The target is the toxin CcdB from Devosia, a member of a family known for poisoning DNA gyrase. The site spans loops, short stretches of strand and a helix near the C terminus, and the binder is a 76-residue minibinder with four strands and a helix.

Target sequence: MAQFDVYHVDGTLLLDIQTDLLGLFPSRLVAPLRKQDIELSPHHRLNPRLTVLGEPHVLVIQHLSAVRTSILGRPVDNLDRYYDEIKSAYDMIFNGF

Starting binder sequence: SSLLDGVKAAAEIDRDGDNAIYAFIYNFDGDDYTILFSVDGDDEIEKIVIVSDKEVPPEVAELAREIAAELYRALQ

In silico complex, binder last:
């Protein structure tokens, strides 16, 4: 598993934001990717629009959660191509506007 | 038993040379709090941000730096 791998868990896409090889905890830090619908989020830098499995999604970086590694399965995508957008999103949480 | 007992997950999430950002999820009294911290080139914690929709308990705020320091040592 690698940083920015995407997992499908119970109908939700989850983005793994961890760097490689942290074995101290049975859970990983993930953020949800929600399918973009007709209602748009006003915070485009905090919640960037990313194409996942060929469809538009919104990253909700501020909803970080812990998910047990055992339920993640195999990744379905990887978003390394969006490194700058994802970094900008969590920088916005950490450093503010 | 340890400062880490309430920690559900932790990782390095970004690195730029000797500077890094780490994040962890800390459970306190049934609620999860997301805590981000930066580390500089001297392995010193520089900044801590607690992300919550609710008022942060004094216990979480008081312990955040100590938990972050313990996590940093454990993640090395």
């Amino acid at each position: 598993m690698a940083q920015f791998d995407v997992y499908h868990v119970d109908g939700t896409l989850l983005l793994d934001i961890q760097t490689d090889l942290l074995g101290l905890f049975p859970s990983r830090l993930v953020a949800p990717l929600r399918k973009q619908d007709i209602e748009l989020s006003p915070h485009h830098r905090l919640n960037p629009r990313l194409t996942v499995l060929g469809e538009p999604h919104v990253l909700v970086i501020q909803h970080l959660s812990a998910v047990r590694t055992s339920i993640l399965g195999r990744p379905v995508d990887n978003l390394d191509r969006y490194y700058d957008e994802i970094k900008s999103a969590y920088d916005m949480i950490f450093n503010g506007f | 038993s340890s400062l880490l007992d309430g920690v559900k997950a932790a990782a390095e999430i970004d690195r730029d040379g000797d500077n890094a950002i780490y994040a962890f999820i800390y459970n306190f009294d049934g609620d999860d709090y997301t805590i981000l911290f930066s580390v500089d080139g001297d392995d010193e914690i520089e900044k801590i941000v607690i992300v919550s929709d609710k008022e942060v308990p004094p216990e979480v705020a008081e312990l955040a730096r100590e938990i972050a320091a313990e996590l940093y040592r454990a993640l090395q």

In the starting design, binder strand 1 runs alongside target I17, Q18 and T19 and reaches Y83, K87 and Y90 on the target helix. The other strands cover a largely hydrophobic surface that includes target L29, L64, I93 and F94, while the binder helix meets the target loop carrying L24 and F25. All structures and binding outcomes here are computed predictions, not measurements. Each variant carries one or more swaps and is compared with the baseline, the best design up to that point.

If A74L goes ahead, the baseline is predicted to be outperformed by a wide margin. This binder helix position only grazes target L24, whether as alanine or leucine, and elsewhere binder E12 gains a hydrogen bond to target T19. The local contacts do not explain so large a gain, though leucine may improve packing within the binder. A74L is carried forward.

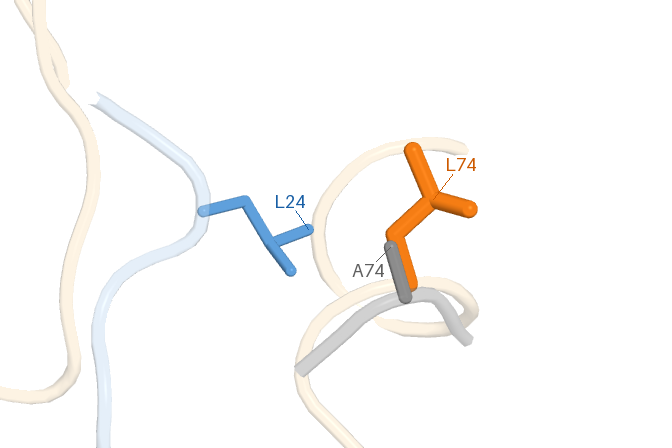
A74L beside target L24, with the old side chain in gray, the new one in orange and the target in blue. Only one of the repeated predictions is pictured each time, with dashes for its possible hydrogen bonds; the description keeps to bonds found in a majority of the models.

As a variant of the baseline, E12L+I13L is predicted to be a much weaker binder. In binder strand 1, L12 rests against target T19 but keeps only part of the glutamate's hydrogen bonding, losing the backbone pairing. Binder L13 still contacts target I17 and Y90 but drops the backbone hydrogen bond to target Q3. The strand probably sits less well, through either swap or both.

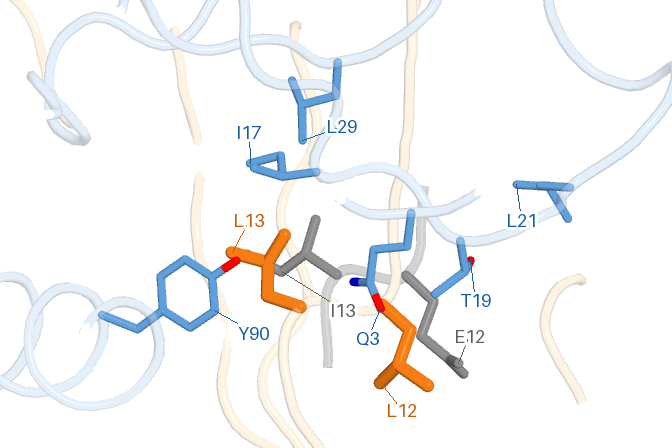
E12L+I13L with target Q3, I17, T19 and Y90.

Relative to the baseline, A10F+L71V sharply lowers predicted affinity. Position 10 in binder strand 1 touches target F25 as either residue, so the ring adds no new partner. The shorter V71 in the binder helix no longer reaches that phenylalanine, and binder V7 loses it too, which suggests that packing around the target loop is disturbed.

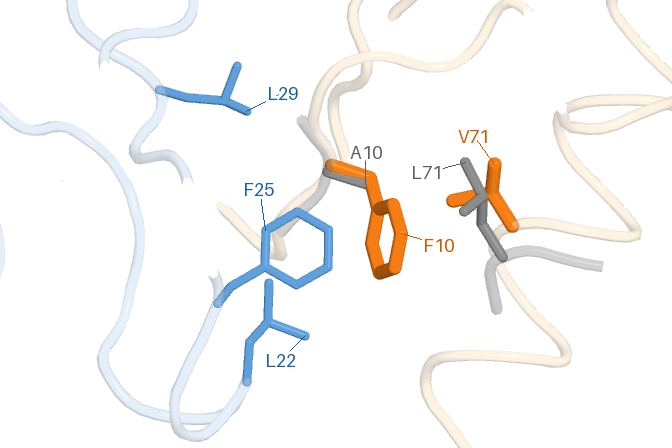
A10F+L71V with target L22, F25 and L29.

Incorporating T34A+V51F is expected to boost affinity. In binder strand 3, alanine keeps the threonine's contact with target L64. In strand 4, phenylalanine retains target Q62 and also reaches I93, while binder K47 gains a hydrogen bond to the backbone of target F94. Wider coverage of this hydrophobic patch may help, although neither swap is tested alone. Both join the baseline.

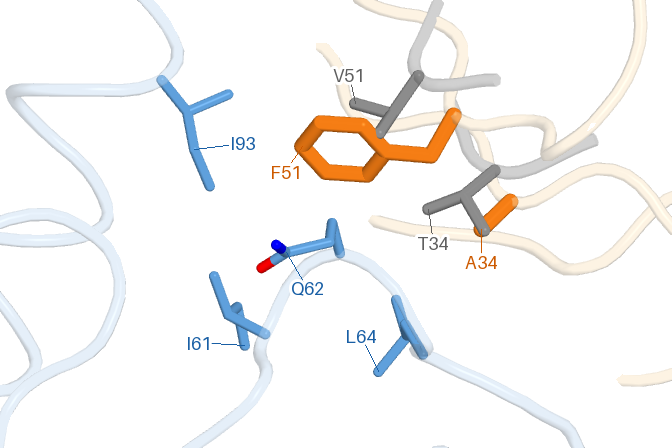
T34A+V51F with target I61, Q62, L64 and I93.

In the I13L+N19R variant, modelled recognition of the target is far poorer than in the baseline. Position 19 in binder strand 2 makes no lasting target contact as either residue. Binder L13 again keeps target I17 and Y90 while losing the bond to Q3, and binder E12 loses its backbone pairing with target T19. The recurrence suggests that β-branched isoleucine helps hold strand 1 in place.

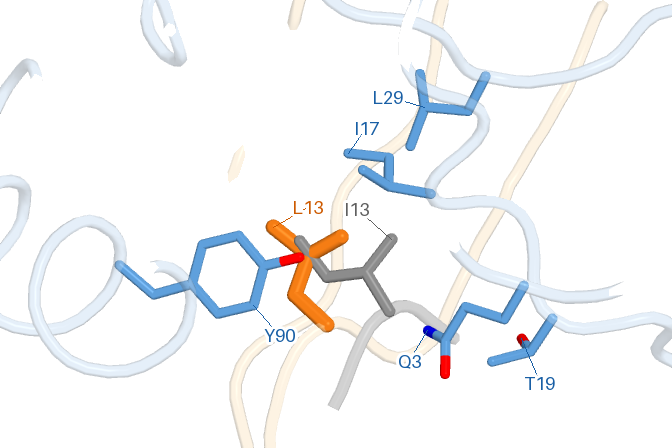
I13L with target Q3, I17, T19 and Y90.

If A9G+E12L goes ahead, the baseline is predicted to remain much the better binder. In binder strand 1, glycine removes the methyl group that lies against target S27 and L29, leaving only glancing contacts. Binder L12 keeps the backbone pairing with target T19 this time and touches target L21, but gives up the side-chain hydrogen bond. Lost packing, added flexibility and the missing polar contact could all contribute.

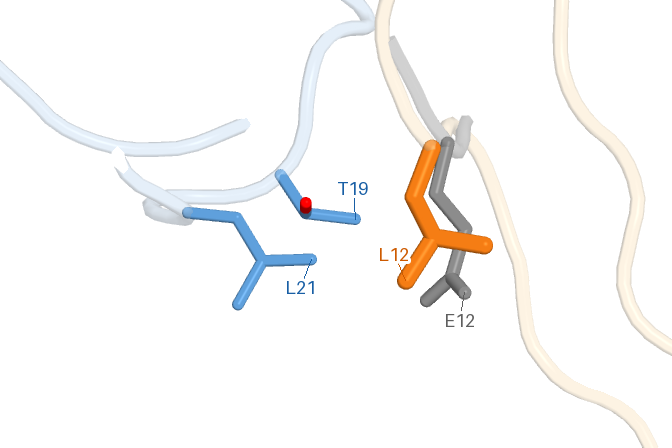
E12L with target T19 and L21.

As a variant of the baseline, V7E+L36I is computed to bind far more weakly. Binder loop position 7 still meets target F25, but now places a charge beside a nonpolar ring. In binder strand 3, I36 keeps target I93 and F94 and adds L64, while binder K47 loses a hydrogen bond to target N95. Partial burial of the glutamate is a plausible cost, but the swaps are not separated.

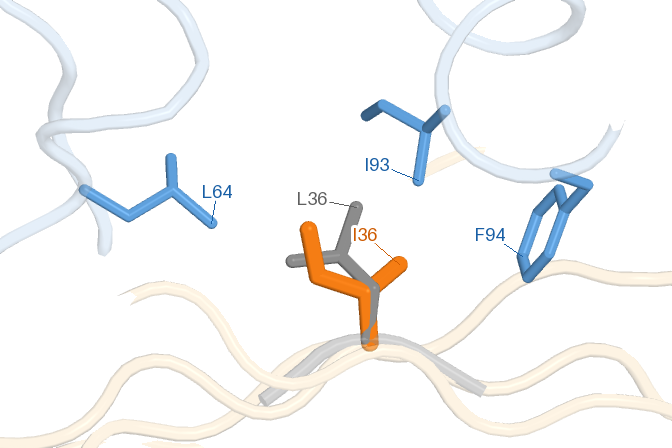
L36I with target L64, I93 and F94.

Against the baseline, A11G+L36F raises predicted affinity. Where binder L36 contacts target I93 and F94, the larger ring also reaches I61 and L64, bridging the target's helix and a neighbouring loop. In binder strand 1, glycine gives up the alanine's packing against target Q18. The binder helix also gains contacts with target L24 and F25. Better hydrophobic filling is a likely reason, though the credit belongs to the pair, and both swaps are kept.

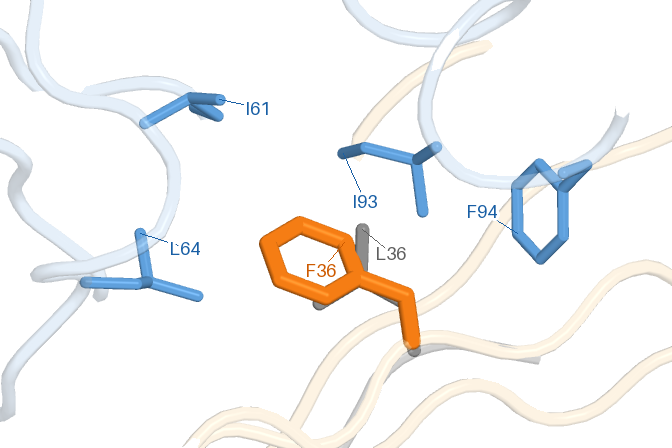
L36F with target I61, L64, I93 and F94.

Incorporating F51K is expected to leave affinity about the same. Lysine in binder strand 4 lies against target Q62 and I93 as phenylalanine does, although binder K47 loses its bond to the backbone of target F94. The lysine's long aliphatic stem can apparently stand in for the ring. The baseline keeps F51.

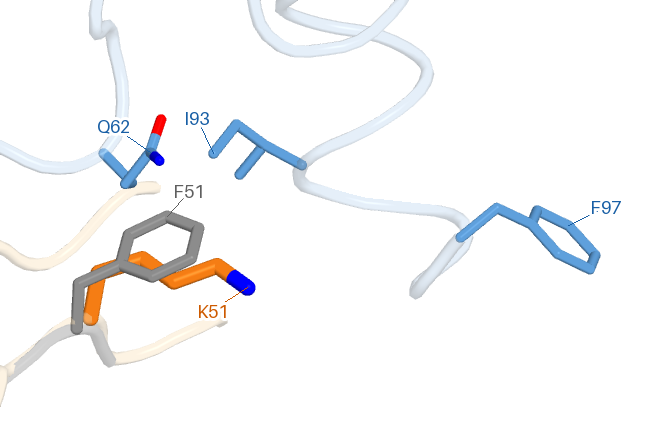
F51K with target Q62, I93 and F97.

In the A9Y+F24W variant, predicted recognition is much poorer than in the baseline. Tyrosine in binder strand 1 keeps target S27, L29 and A66 and adds F25, while position 24 in strand 2 only brushes the target before and after. Binder A10 loses target F25, binder D14 its bond to target Y83, and binder F36 its contact with target I61. The added bulk may shift the sheet.

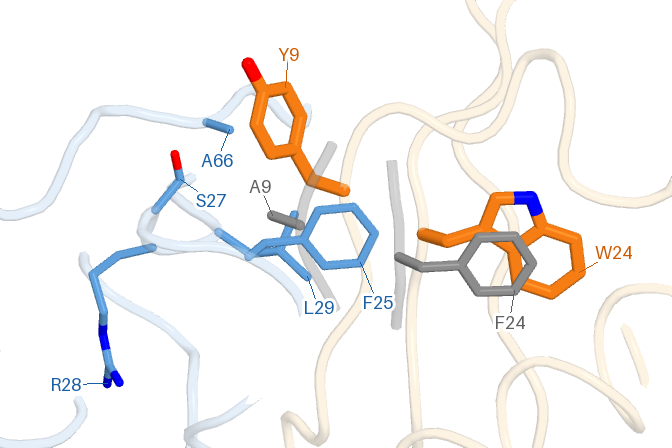
A9Y+F24W with target F25, S27, L29 and A66.

If A34L+D53P goes ahead, the baseline is expected to bind far better than the variant. Leucine in binder strand 3 meets only target L64, as alanine does, and proline removes a binder loop's faint contact with target H63. Binder I25 loses target L64, and binder F36 loses target I61. Crowding by the leucine or a loop constrained by proline could account for this.

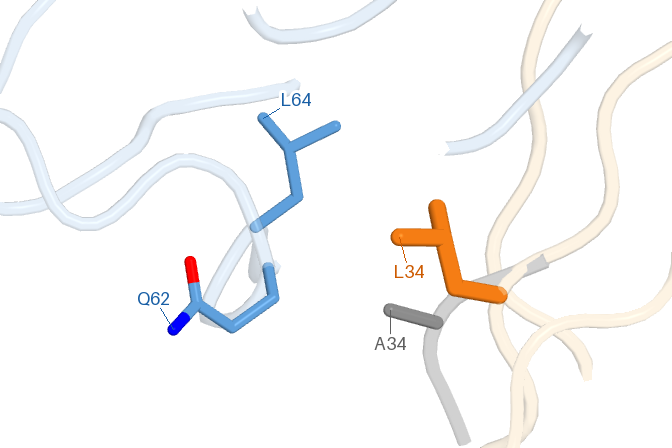
A34L with target Q62 and L64.

As a variant of the baseline, G11L+I25L is a much weaker binder in the prediction. Leucine in binder strand 1 packs against target Q18 and L29, which glycine scarcely reaches, and L25 in strand 2 retains target L29, L64, S65 and A66. However, binder E12 and D14 lose hydrogen bonds to target T19 and Y83, respectively. The new packing seems to come at the expense of the strand's polar contacts.

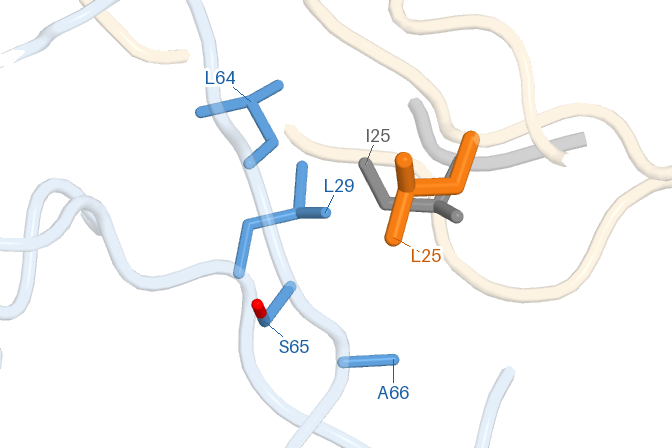
I25L with target L29, L64, S65 and A66.

Compared with the baseline, A9M+F36M greatly lowers computed affinity. Methionine in binder strand 1 adds target Q18 and R28 to the alanine's partners, whereas methionine in strand 3 keeps target I93 and F94 but lets go of I61 and L64. A flexible chain may be a poor substitute for the bridging ring, and a long side chain may not fit at binder position 9.

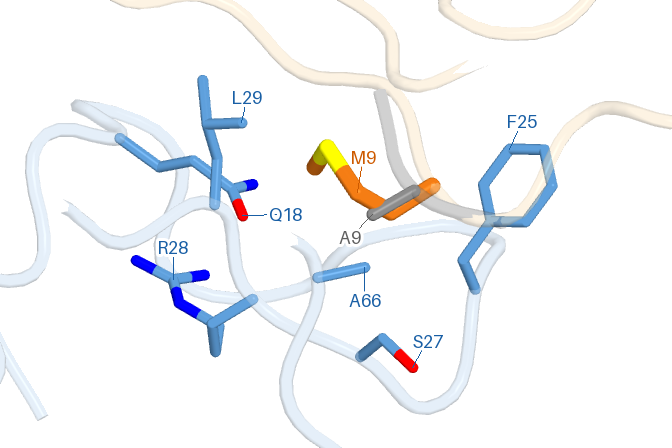
A9M with target Q18, S27, R28, L29 and A66.

Incorporating E12Y+I13E is predicted to reduce affinity substantially. In binder strand 1, tyrosine touches target L22 but loses the backbone pairing and side-chain bond with target T19. Binder E13 hydrogen bonds to target Q3 and meets Y83, leaving the isoleucine's hydrophobic seat on target I17 and Y90. Binder D14 also loses its contacts, including the salt bridge to target K87. New hydrogen bonds from binder N19 and Y22 apparently do not compensate.

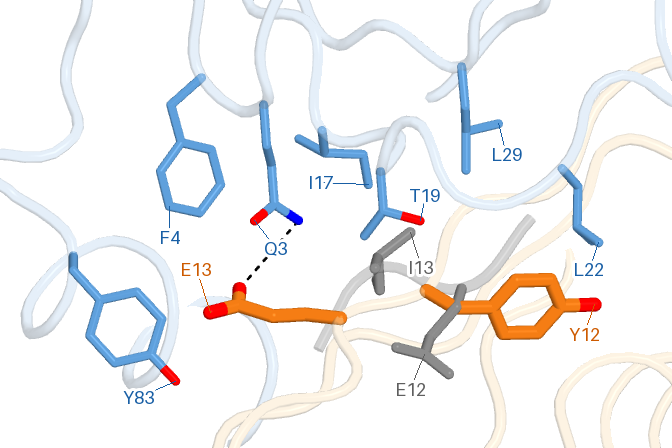
E12Y+I13E with target Q3, I17, T19, L22 and Y83.

In the I13G+L71V variant, modelled recognition falls far below that of the baseline. Glycine in binder strand 1 loses both the packing against target I17 and Y90 and the bond to Q3, and neighbouring binder E12 no longer pairs with the backbone of target T19. In the binder helix, valine again falls short of target F25. Removing nonpolar bulk probably loosens both regions.

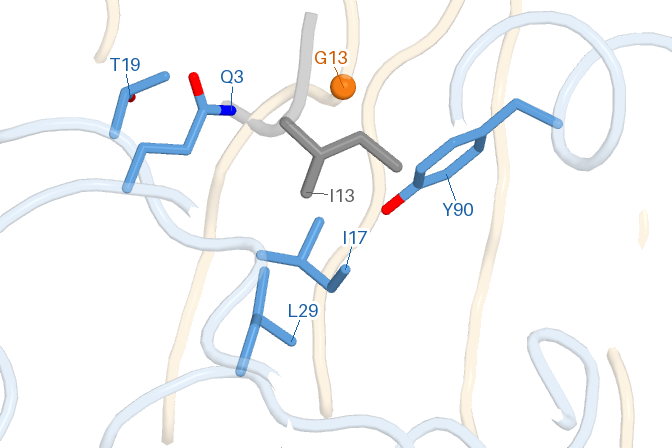
I13G with target Q3, I17, T19 and Y90.

If S38N+F51E goes ahead, the baseline is predicted to stay the stronger binder by far. Asparagine in binder strand 3 contacts target F94 as serine does, while glutamate in strand 4 keeps target Q62 but loses I93. Binder F36 also loses target I61, and binder E12 comes close to the like-charged target D20. A carboxylate or a larger polar group may be costly to bury at this hydrophobic patch.

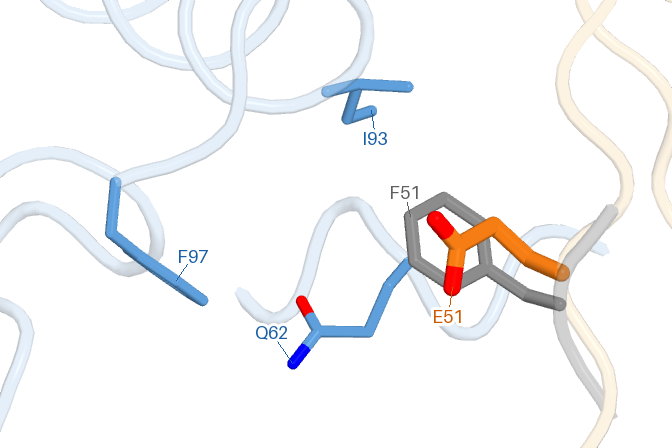
F51E with target Q62, I93 and F97.

As a variant of the baseline, F51M is predicted to be about equally effective. Methionine in binder strand 4 keeps target Q62 without packing against I93. That contact therefore appears dispensable here, and its loss alone is unlikely to explain the preceding variant. The swap is not carried forward.

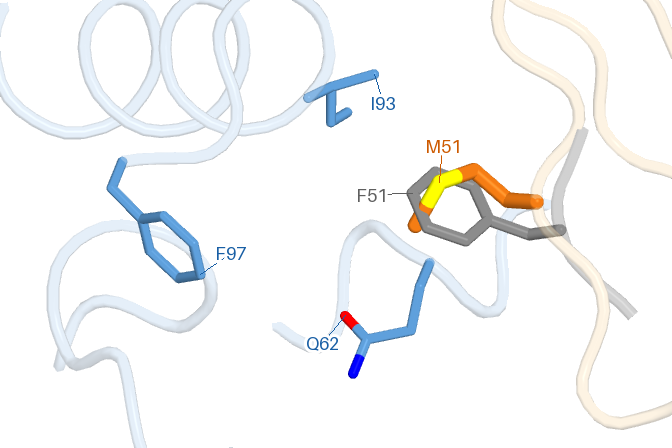
F51M with target Q62, I93 and F97.

Set against the baseline, F37D+V49A keeps predicted affinity roughly level. Position 37 in binder strand 3 only skims target F94 as either residue, so the new charge probably lies outside the packed interface. In strand 4, alanine still contacts target I93 and F94 despite being smaller than valine. The baseline is unchanged.

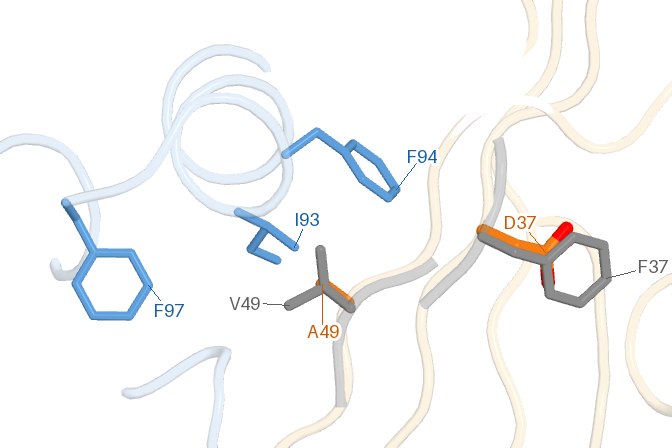
F37D+V49A with target I93, F94 and F97.

Incorporating E12D is expected to reduce affinity sharply. Aspartate preserves the charge in binder strand 1 but is a methylene shorter, and the hydrogen bonds to target T19 disappear, including the backbone pairing. Binder I13 also loses its bond to target Q3. This single swap indicates that charge is not enough, and the glutamate's reach or greater suitability for a strand probably matters.

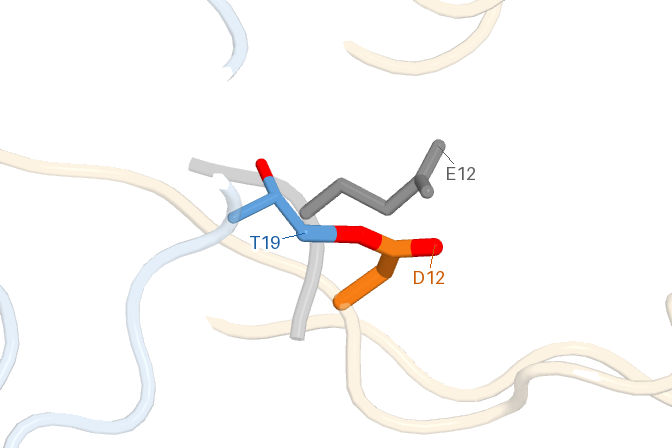
E12D with target T19.

The best design overall is A11G+T34A+L36F+V51F+A74L. It is predicted to bind far better than the starting design, and its interface is modelled with confidence.

Final binder sequence: SSLLDGVKAAGEIDRDGDNAIYAFIYNFDGDDYAIFFSVDGDDEIEKIVIFSDKEVPPEVAELAREIAAELYRLLQ

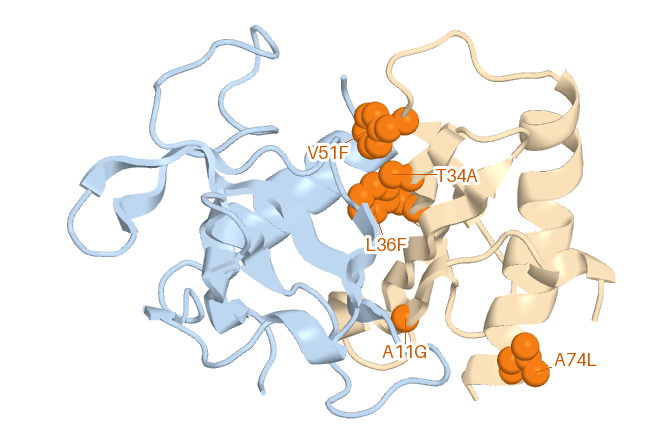
The final complex, with the target in pale blue, the binder in pale orange and the side chains that differ from the start as orange spheres.

The predictions favor a binder that pairs a strand with the target backbone at T19 and lays a nonpolar sheet face over the adjoining surface. On that strand, they favor glutamate at 12 to hydrogen bond with target T19 and isoleucine at 13 to pack against target I17 and Y90. Binder D14, never itself swapped, links to target Y83 and K87. Small residues suit the preceding stretch, where the best design has A9, A10 and G11.

Across the binder sheet, the favored combination has phenylalanine at 36 spanning target I61, L64, I93 and F94, alanine at 34 beside target L64, and isoleucine at 25 against target L29 and L64 to A66. Binder position 51 accepts phenylalanine, methionine or lysine, and 49 appears to tolerate alanine. Binder V7, L71 and L75 give target F25 and L24 nonpolar partners, and leucine is strongly preferred to alanine at binder position 74 despite little direct contact.

The predictions disfavor replacing binder E12 or I13, even conservatively, adding bulk at binder positions 9 to 11 or 34, shortening A9 or L71, and placing glutamate at 7 or 51. Apart from E12D, these cautions come from paired swaps, so each position's share is uncertain. Overall, the predictions favor added hydrophobic packing where it leaves the hydrogen bonds of binder strand 1 intact.